The starting design is an antibody Fv set against a transcriptional regulator from Bacilli. The structures and binding effects described here all come from computation, and none has been observed experimentally.

Target: MNETTLCPRLAKAMDLIGKRWTGLILYQLLDGSQRFNEIESALPVSGRLLSERLKELEKEGLVERKVYSEVPVRVEYSLTEKGRALEGAIRNIESWATNWL

Starting design: VH: DVQLQESGPSLVKPSQTLSLTCSVTGDSVTIMPWSWIRKFPGNRLEYMGYVSSKGNTNYNPSLKSRISITRDTSKNQYYLDLNSVTTEDTATYYCANRPLLYWGQGTLVTVSA VL: DIVLTQSPATLSVTPGNSVSLSCRASQSIKDHLHWYQQKSHESPRLLIKYVSTLESGIPSRFSGSGSGTDFTLSINSVETEDFGMYFCQQSYESLKTFGGGTKLEIK

Computed backbone of the complex, before any changes:
Amino acid sequence: MNETTLCPRLAKAMDLIGKRWTGLILYQLLDGSQRFNEIESALPVSGRLLSERLKELEKEGLVERKVYSEVPVRVEYSLTEKGRALEGAIRNIESWATNWL
Amino acid sequence: DVQLQESGPSLVKPSQTLSLTCSVTGDSVTIMPWSWIRKFPGNRLEYMGYVSSKGNTNYNPSLKSRISITRDTSKNQYYLDLNSVTTEDTATYYCANRPLLYWGQGTLVTVSA
Amino acid sequence: DIVLTQSPATLSVTPGNSVSLSCRASQSIKDHLHWYQQKSHESPRLLIKYVSTLESGIPSRFSGSGSGTDFTLSINSVETEDFGMYFCQQSYESLKTFGGGTKLEIK
Repeated sequence: MNETTLCPRLAKAMDLIGKRWTGLILYQLLDGSQRFNEIESALPVSGRLLSERLKELEKEGLVERKVYSEVPVRVEYSLTEKGRALEGAIRNIESWATNWL
Repeated sequence: DVQLQESGPSLVKPSQTLSLTCSVTGDSVTIMPWSWIRKFPGNRLEYMGYVSSKGNTNYNPSLKSRISITRDTSKNQYYLDLNSVTTEDTATYYCANRPLLYWGQGTLVTVSA
Repeated sequence: DIVLTQSPATLSVTPGNSVSLSCRASQSIKDHLHWYQQKSHESPRLLIKYVSTLESGIPSRFSGSGSGTDFTLSINSVETEDFGMYFCQQSYESLKTFGGGTKLEIK
């Protein structure tokens, strides 16, 4: 796509953050490390879609997935430093939504 | 602005249930998970657990047989019930949001005969 | 459980001097370490999140450093309002835990 007025990095960021539930998952993870069921219980998202979004976020380097050898296996997710760098943007969207929606 | 206020009895007898209320202004209990934390004499802090926006709970394993955290969305209130208390449960009890950024003022609960 | 050990338990300082408070984790928590201040008769107040990021409204005389298992809170030129308890807290695992605290008191 050749868009001379569109910043490619901004376009990629908007494509990533604009996917359904992605912004709210990042928002949820600002609280610190969480298990899958903790994230799922906090959001009206299906487990399958949550799994897909977390895999995408891990691939993009925004989320770290930690696996603990327990019975049953415990998996926890947290934001990476790259993911936490989005906190200001997410907080500004939250503020805007509170004031205007 | 979010403000939290703990309320409930300051004295509870051993073997009874400790029951506290956290009242929240400026936000809805249905949107945000809310936690209970306690500070023992000697300044040790213990995270007790939280209730999620869907009403699901996650408790500190050391308390899970005795603790219940519930919410009433119509009143913007969170409740802590701790069963079968002993003098070891004497502490200042705080409610807070899950990231532990907004805290209530705390309420001292003494467990004694 | 991740145990956080704070030292010293009490630290006496003359206002104007600088101090460092230690927090050691029982296992690596990477950079998932946060610092709270609690003054007498007040609720805990978040000072620093993720080792070194100052929370909004916190004076720049506070700073944090470390990674893995060893973390430090530094207060440059302690002021009289800084006296009180300081706690570290980890969010590396979903079960949050706190250190035992360091009491900062006037010398």

Residues are numbered sequentially along each chain, without an antibody numbering scheme. The heavy chain lays CDR-H2 along the target's helix bearing E38, S41 and A42, while CDR-H3 reaches target D31, Q34 and E38. The light chain's CDR-L3 meets the target's loop at S33 and the strands carrying K66, Y68, R74 and E76. Light-chain K30, D31 and K49 form salt bridges with target E64, R84 and E87, respectively. Each variant is compared with the parent, the best design up to that point.

## Valine at light-chain 92

Mutating light-chain Y to V at position 92, in CDR-L3, ranks far worse. The parent's tyrosine rests against target K66, and its backbone hydrogen-bonds to target S33 and K66. The variant cannot be placed reliably, so its contacts are unknown. A short, branched valine probably cannot cover the lysine's aliphatic stem as a ring does.

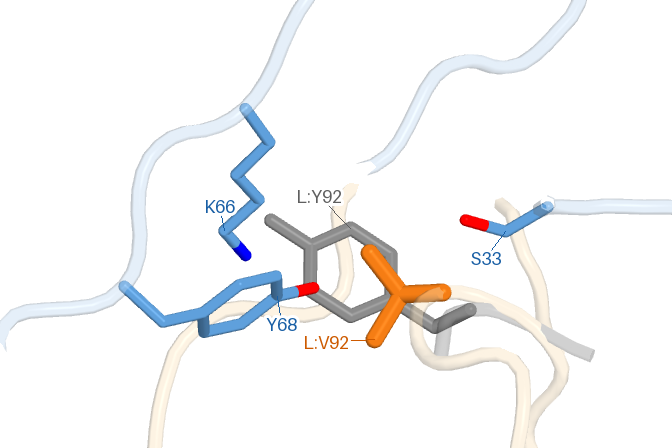
Light-chain Y to V at position 92, with the old side chain gray, the new one orange, and target S33, K66 and Y68 blue. These views use one predicted model apiece and draw its polar contacts as dashes; the discussion ignores those that don't recur across predictions.

## Heavy-chain 33 with light-chain 50

Heavy-chain P to D at position 33, together with light-chain Y to K at position 50, gives much lower predicted affinity. The CDR-H1 proline only grazes target Q28 and D31, and the CDR-L2 tyrosine lies against target R84. No dependable pose emerges. Either mutation could bring like charges together, aspartate near target D31 or lysine near R84, and their effects cannot be separated.

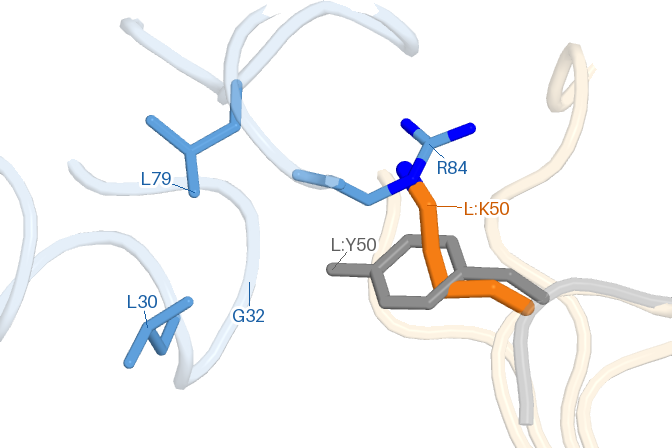
Light-chain Y to K at position 50, overlaid on the parent's pose, near target L30 and R84.

## Glycine at light-chain 91

Light-chain S to G at position 91 is predicted to be neutral. Both residues bond to target S33 through their own backbone, which suggests the serine hydroxyl adds little. Elsewhere, heavy-chain N56 gains a hydrogen bond to target S41, while heavy-chain S53 and K54 lose theirs to the nearby target backbone. The parent is retained.

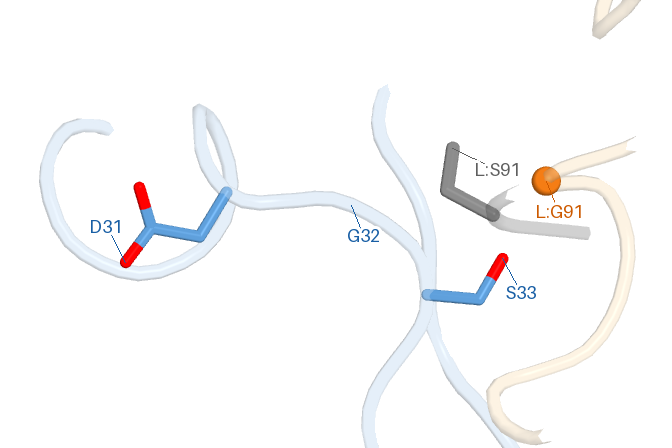
Light-chain S to G at position 91, beside target D31, G32 and S33.

## Arginine at light-chain 92

Changing light-chain Y to R at position 92 is predicted to diminish binding, and the model settles on no clear arrangement. Arginine has the reach that valine lacks, but it would put a positive charge where the ring meets target K66. Both results are consistent with a preference for an uncharged aromatic side chain.

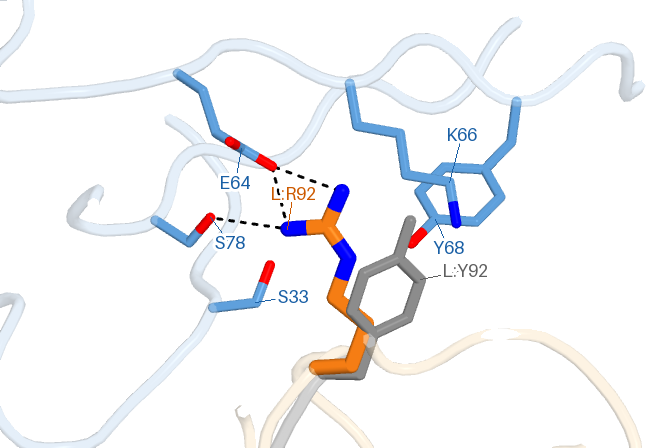
Light-chain Y to R at position 92, with target S33, E64, K66 and Y68.

## Leucine at heavy-chain 54

Predicted affinity falls sharply with heavy-chain K to L at position 54, in CDR-H2. The lysine contacts target S41 and L43 and hydrogen-bonds to the backbone of E40 and L43, where the helix gives way to a loop. The variant's placement is uncertain. Exposed carbonyls at a helix end welcome a positive donor, which leucine cannot supply.

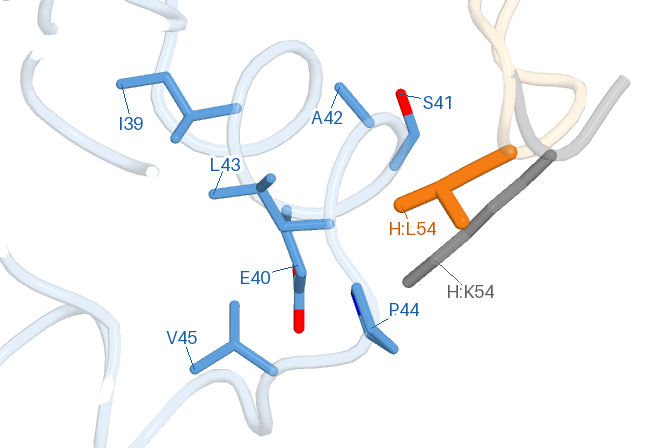
Heavy-chain K to L at position 54, overlaid on the parent's pose, near target E40, S41 and L43.

## Threonine at light-chain 94

Light-chain S to T at position 94 is predicted to be strongly deleterious. This CDR-L3 serine engages target E76 through both backbone and hydroxyl. Threonine keeps a hydroxyl, yet yields no trustworthy complex. Its extra methyl may crowd the site or disturb the loop, though there are no contacts to confirm that.

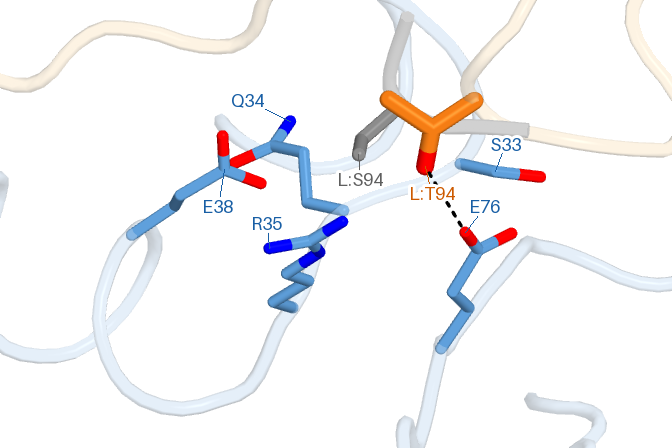
Light-chain S to T at position 94, with target R35, E38 and E76.

## Leucine at heavy-chain 98

With heavy-chain R to L at position 98, in CDR-H3, the design ranks far worse. The arginine lies against target D31 and Q34, hydrogen-bonds to Q34 and makes a salt bridge with E38. The leucine variant finds no well-defined position on the target, plausibly because this acidic, polar patch is left without a complementary charge.

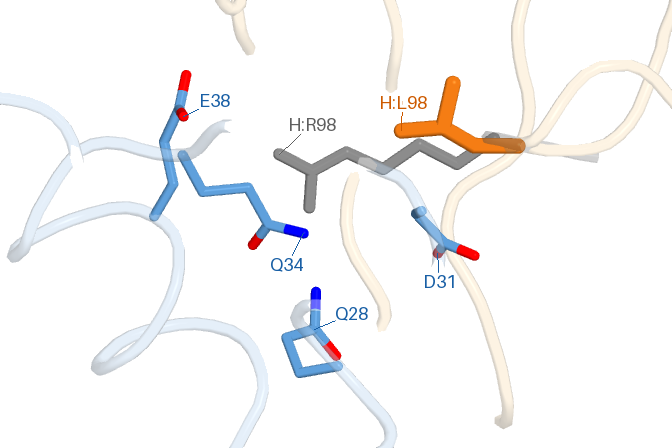
Heavy-chain R to L at position 98, among target Q28, D31, Q34 and E38.

## Light-chain 92 with light-chain 96

Combining light-chain Y to Q at position 92 with K to Y at position 96 is predicted to diminish binding greatly. The first removes the ring from target K66, and the second replaces a CDR-L3 lysine at the fringe of target D31. The pose is unresolved. Losing the ring fits the earlier results at 92, but either mutation could be responsible.

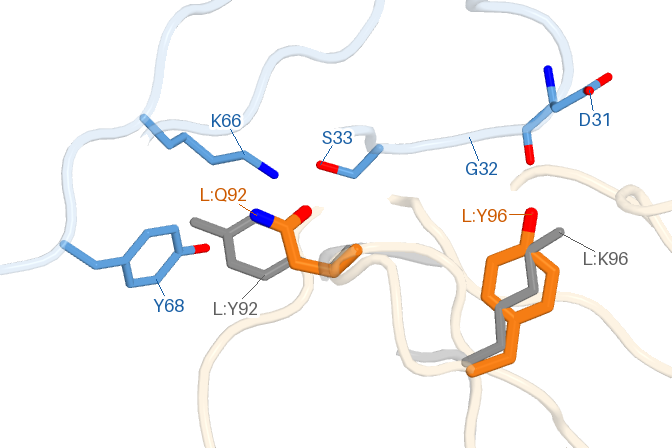
Light-chain Y to Q at position 92 and K to Y at position 96, overlaid on the parent's pose, near target D31, S33 and K66.

## Asparagine at light-chain 91

Light-chain S to N at position 91 ranks better. Asparagine preserves the backbone pairing with target S33, adds a hydrogen bond to the backbone of target D31 and settles against G32. Since glycine made little difference here, the gain likely comes from an amide long enough to reach backbone that serine leaves unused. This variant becomes the parent.

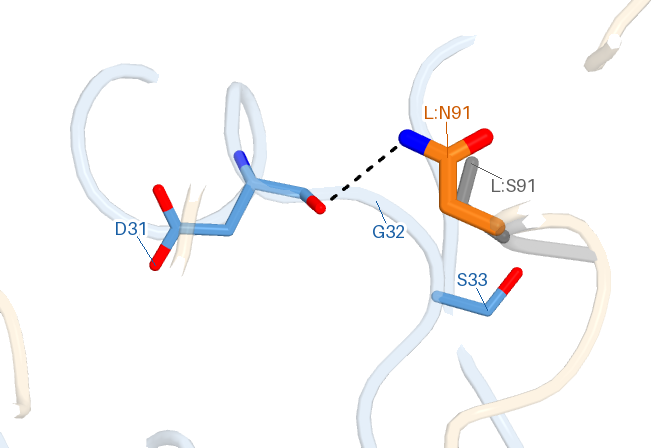
Light-chain S to N at position 91, beside target D31, G32 and S33.

## Heavy-chain 32 with heavy-chain 52

Heavy-chain M to R at position 32, paired with heavy-chain S to N at position 52, is predicted to boost binding greatly. In CDR-H1, methionine leans on target Y27 and D31, whereas arginine hydrogen-bonds to Y27 and forms a salt bridge with target E94. In CDR-H2, serine simply touches target S41, whereas asparagine bonds to its side chain and backbone and contacts A42.

Elsewhere, light-chain K96 gains a salt bridge with target D31, and heavy-chain N56 bonds to the target's S41 backbone as heavy-chain K54 lets go of E40 and S41. Both mutations add plausible polar contacts, so neither can take sole credit. Both are carried forward.

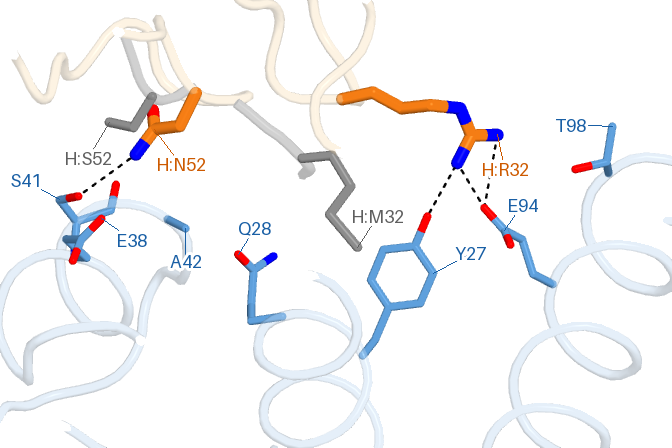
Heavy-chain M to R at position 32 and S to N at position 52, with target Y27, S41, A42 and E94.

## Arginine at light-chain 94

Predicted affinity is much lower for light-chain S to R at position 94. In this parent the serine hydroxyl bonds to target E38. Arginine keeps the backbone bond to target E76 but presses against E38 and R35, bringing two positive charges close, and light-chain N91 loses its bond to target D31. Taken with threonine, this suggests a tight site, with repulsion an added cost for arginine.

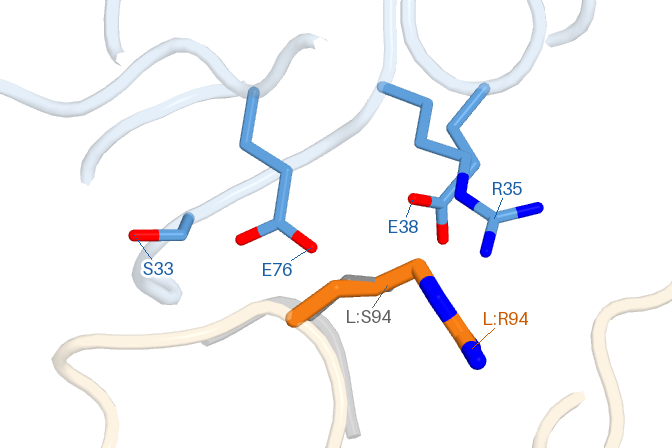
Light-chain S to R at position 94, among target R35, E38 and E76.

## Glutamine at heavy-chain 50

Heavy-chain Y to Q at position 50, in CDR-H2, ranks worse. The tyrosine hydrogen-bonds to target E38, while glutamine holds no lasting contact with the target. Heavy-chain N58 picks up a bond to E38, but light-chain S94 switches from E38 to E76, and light-chain K96 loses target D31. The rigid ring probably delivers a donor to a spot that the shorter glutamine misses.

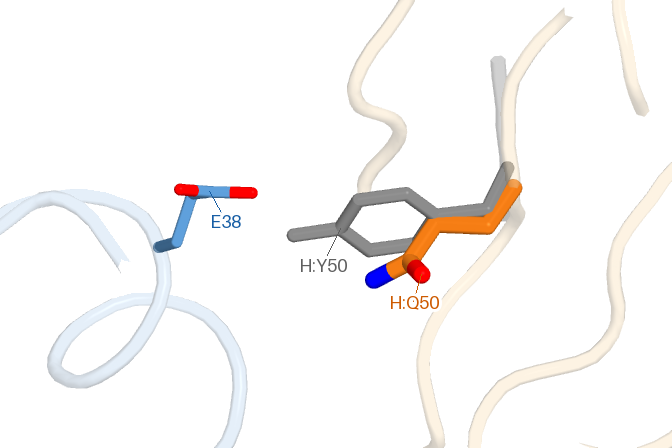
Heavy-chain Y to Q at position 50, opposite target E38.

## Glycine at heavy-chain 99

The mutation of heavy-chain P to G at position 99, in CDR-H3, is predicted to be beneficial. Neither residue does more than brush target D31, but neighboring heavy-chain R98 gains hydrogen bonds to the side chain and backbone of target Q28. Removing the proline may free the loop to seat that arginine. Light-chain S94 again shifts to target E76 and light-chain K96 again loses its salt bridge, so those changes need not be costly. G99 joins the parent.

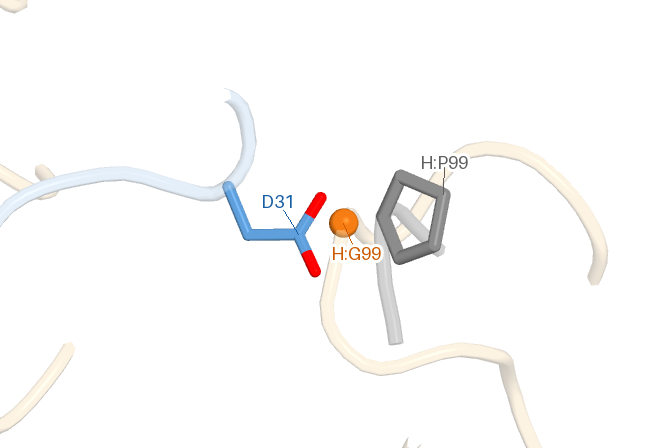
Heavy-chain P to G at position 99, next to target D31.

## Heavy-chain 58 with heavy-chain 99

Heavy-chain N to K at position 58, along with heavy-chain G to H at position 99, lowers predicted affinity. Where asparagine rests against target E38, lysine adds a salt bridge but also approaches the positive target R35. Histidine bonds to the backbone of target L30, yet heavy-chain R98 trades its bonds to target Q28 and D31 for a salt bridge with E38. Repulsion, the rearranged arginine or both may outweigh the new bonds.

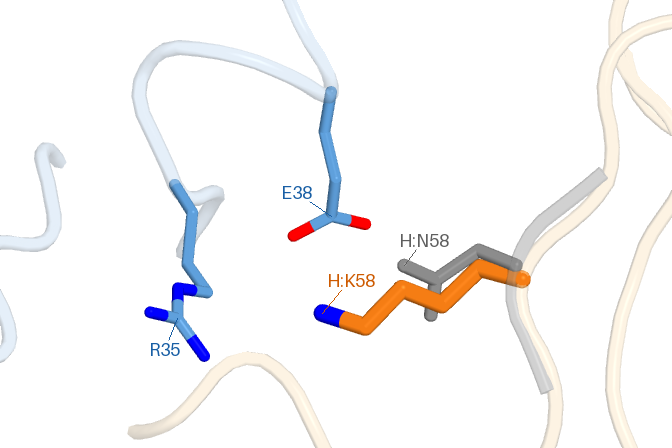
Heavy-chain N to K at position 58, near target R35 and E38.

## Phenylalanine at position 50 of both chains

Mutating Y to F at position 50 in both the heavy and light chains is predicted to be deleterious. Light-chain F50 still lies against target R84. Heavy-chain F50, lacking the hydroxyl, loses the hydrogen bond to target E38, although heavy-chain N58 gains one. That loss echoes the glutamine variant and is the likelier cause, but the pair does not isolate it.

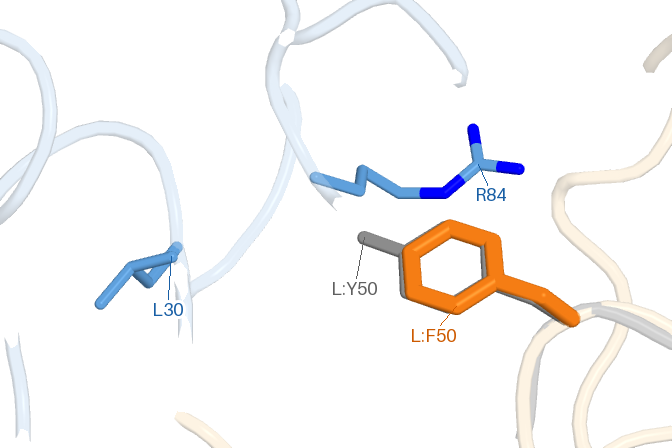
Light-chain Y to F at position 50, with target L30 and R84.

## Asparagine at light-chain 50

Light-chain Y to N at position 50 ranks about the same as the parent. Asparagine contacts target R84 as tyrosine does, so the ring appears dispensable here. The parent keeps its tyrosine.

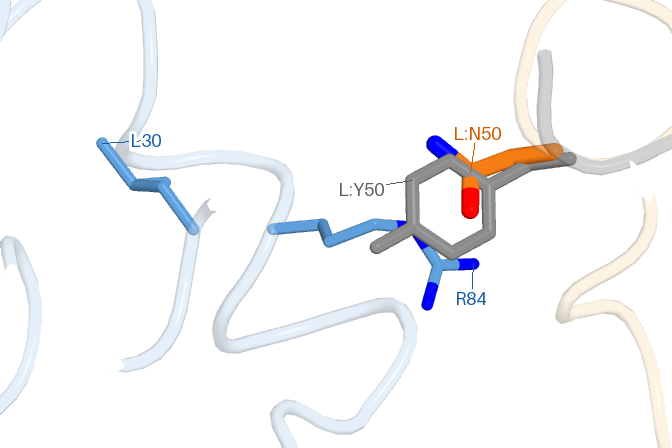
Light-chain Y to N at position 50, with target L30 and R84.

## The resulting design

The best design combines light-chain N91 with heavy-chain R32, N52 and G99. It ranks far better than the start, and its interface is predicted with confidence.

Final design: VH: DVQLQESGPSLVKPSQTLSLTCSVTGDSVTIRPWSWIRKFPGNRLEYMGYVNSKGNTNYNPSLKSRISITRDTSKNQYYLDLNSVTTEDTATYYCANRGLLYWGQGTLVTVSA VL: DIVLTQSPATLSVTPGNSVSLSCRASQSIKDHLHWYQQKSHESPRLLIKYVSTLESGIPSRFSGSGSGTDFTLSINSVETEDFGMYFCQQNYESLKTFGGGTKLEIK

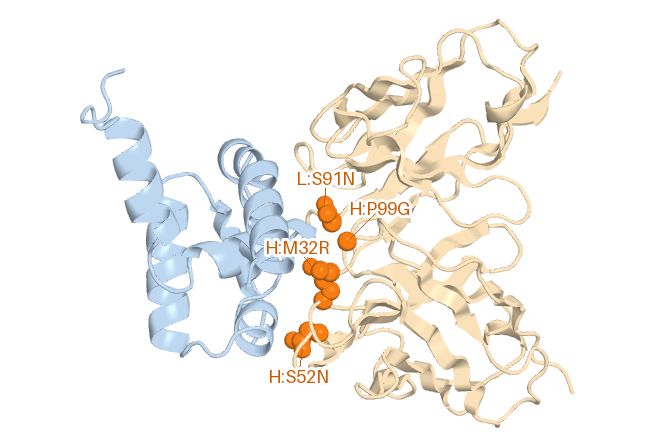
The whole final complex, with the target pale blue, the binder pale orange and the side chains that differ from the start as orange spheres.

The predictions favor a polar, charge-matched binder. On the heavy chain, they favor R98 against target Q28 and D31, with a flexible G99 beside it, Y50 offering its hydroxyl to target E38, and K54 at the helix end. R32, reaching target Y27 and E94, and N52, bonding to target S41, are favored as a pair.

On the light chain, they favor an amide at 91 for the target's D31 to S33 backbone, tyrosine at 92 against target K66, and a small serine at 94 by target E76. The salt bridges to target E64, R84 and E87 persist but are untested, and light-chain 50 accepts asparagine.

The predictions argue against leucine in place of the heavy-chain cations at 54 and 98, added bulk at light-chain 94, and loss of the ring at light-chain 92. They also suggest keeping new positive charges away from target R35, K66 and R84, even when an acidic partner lies close by.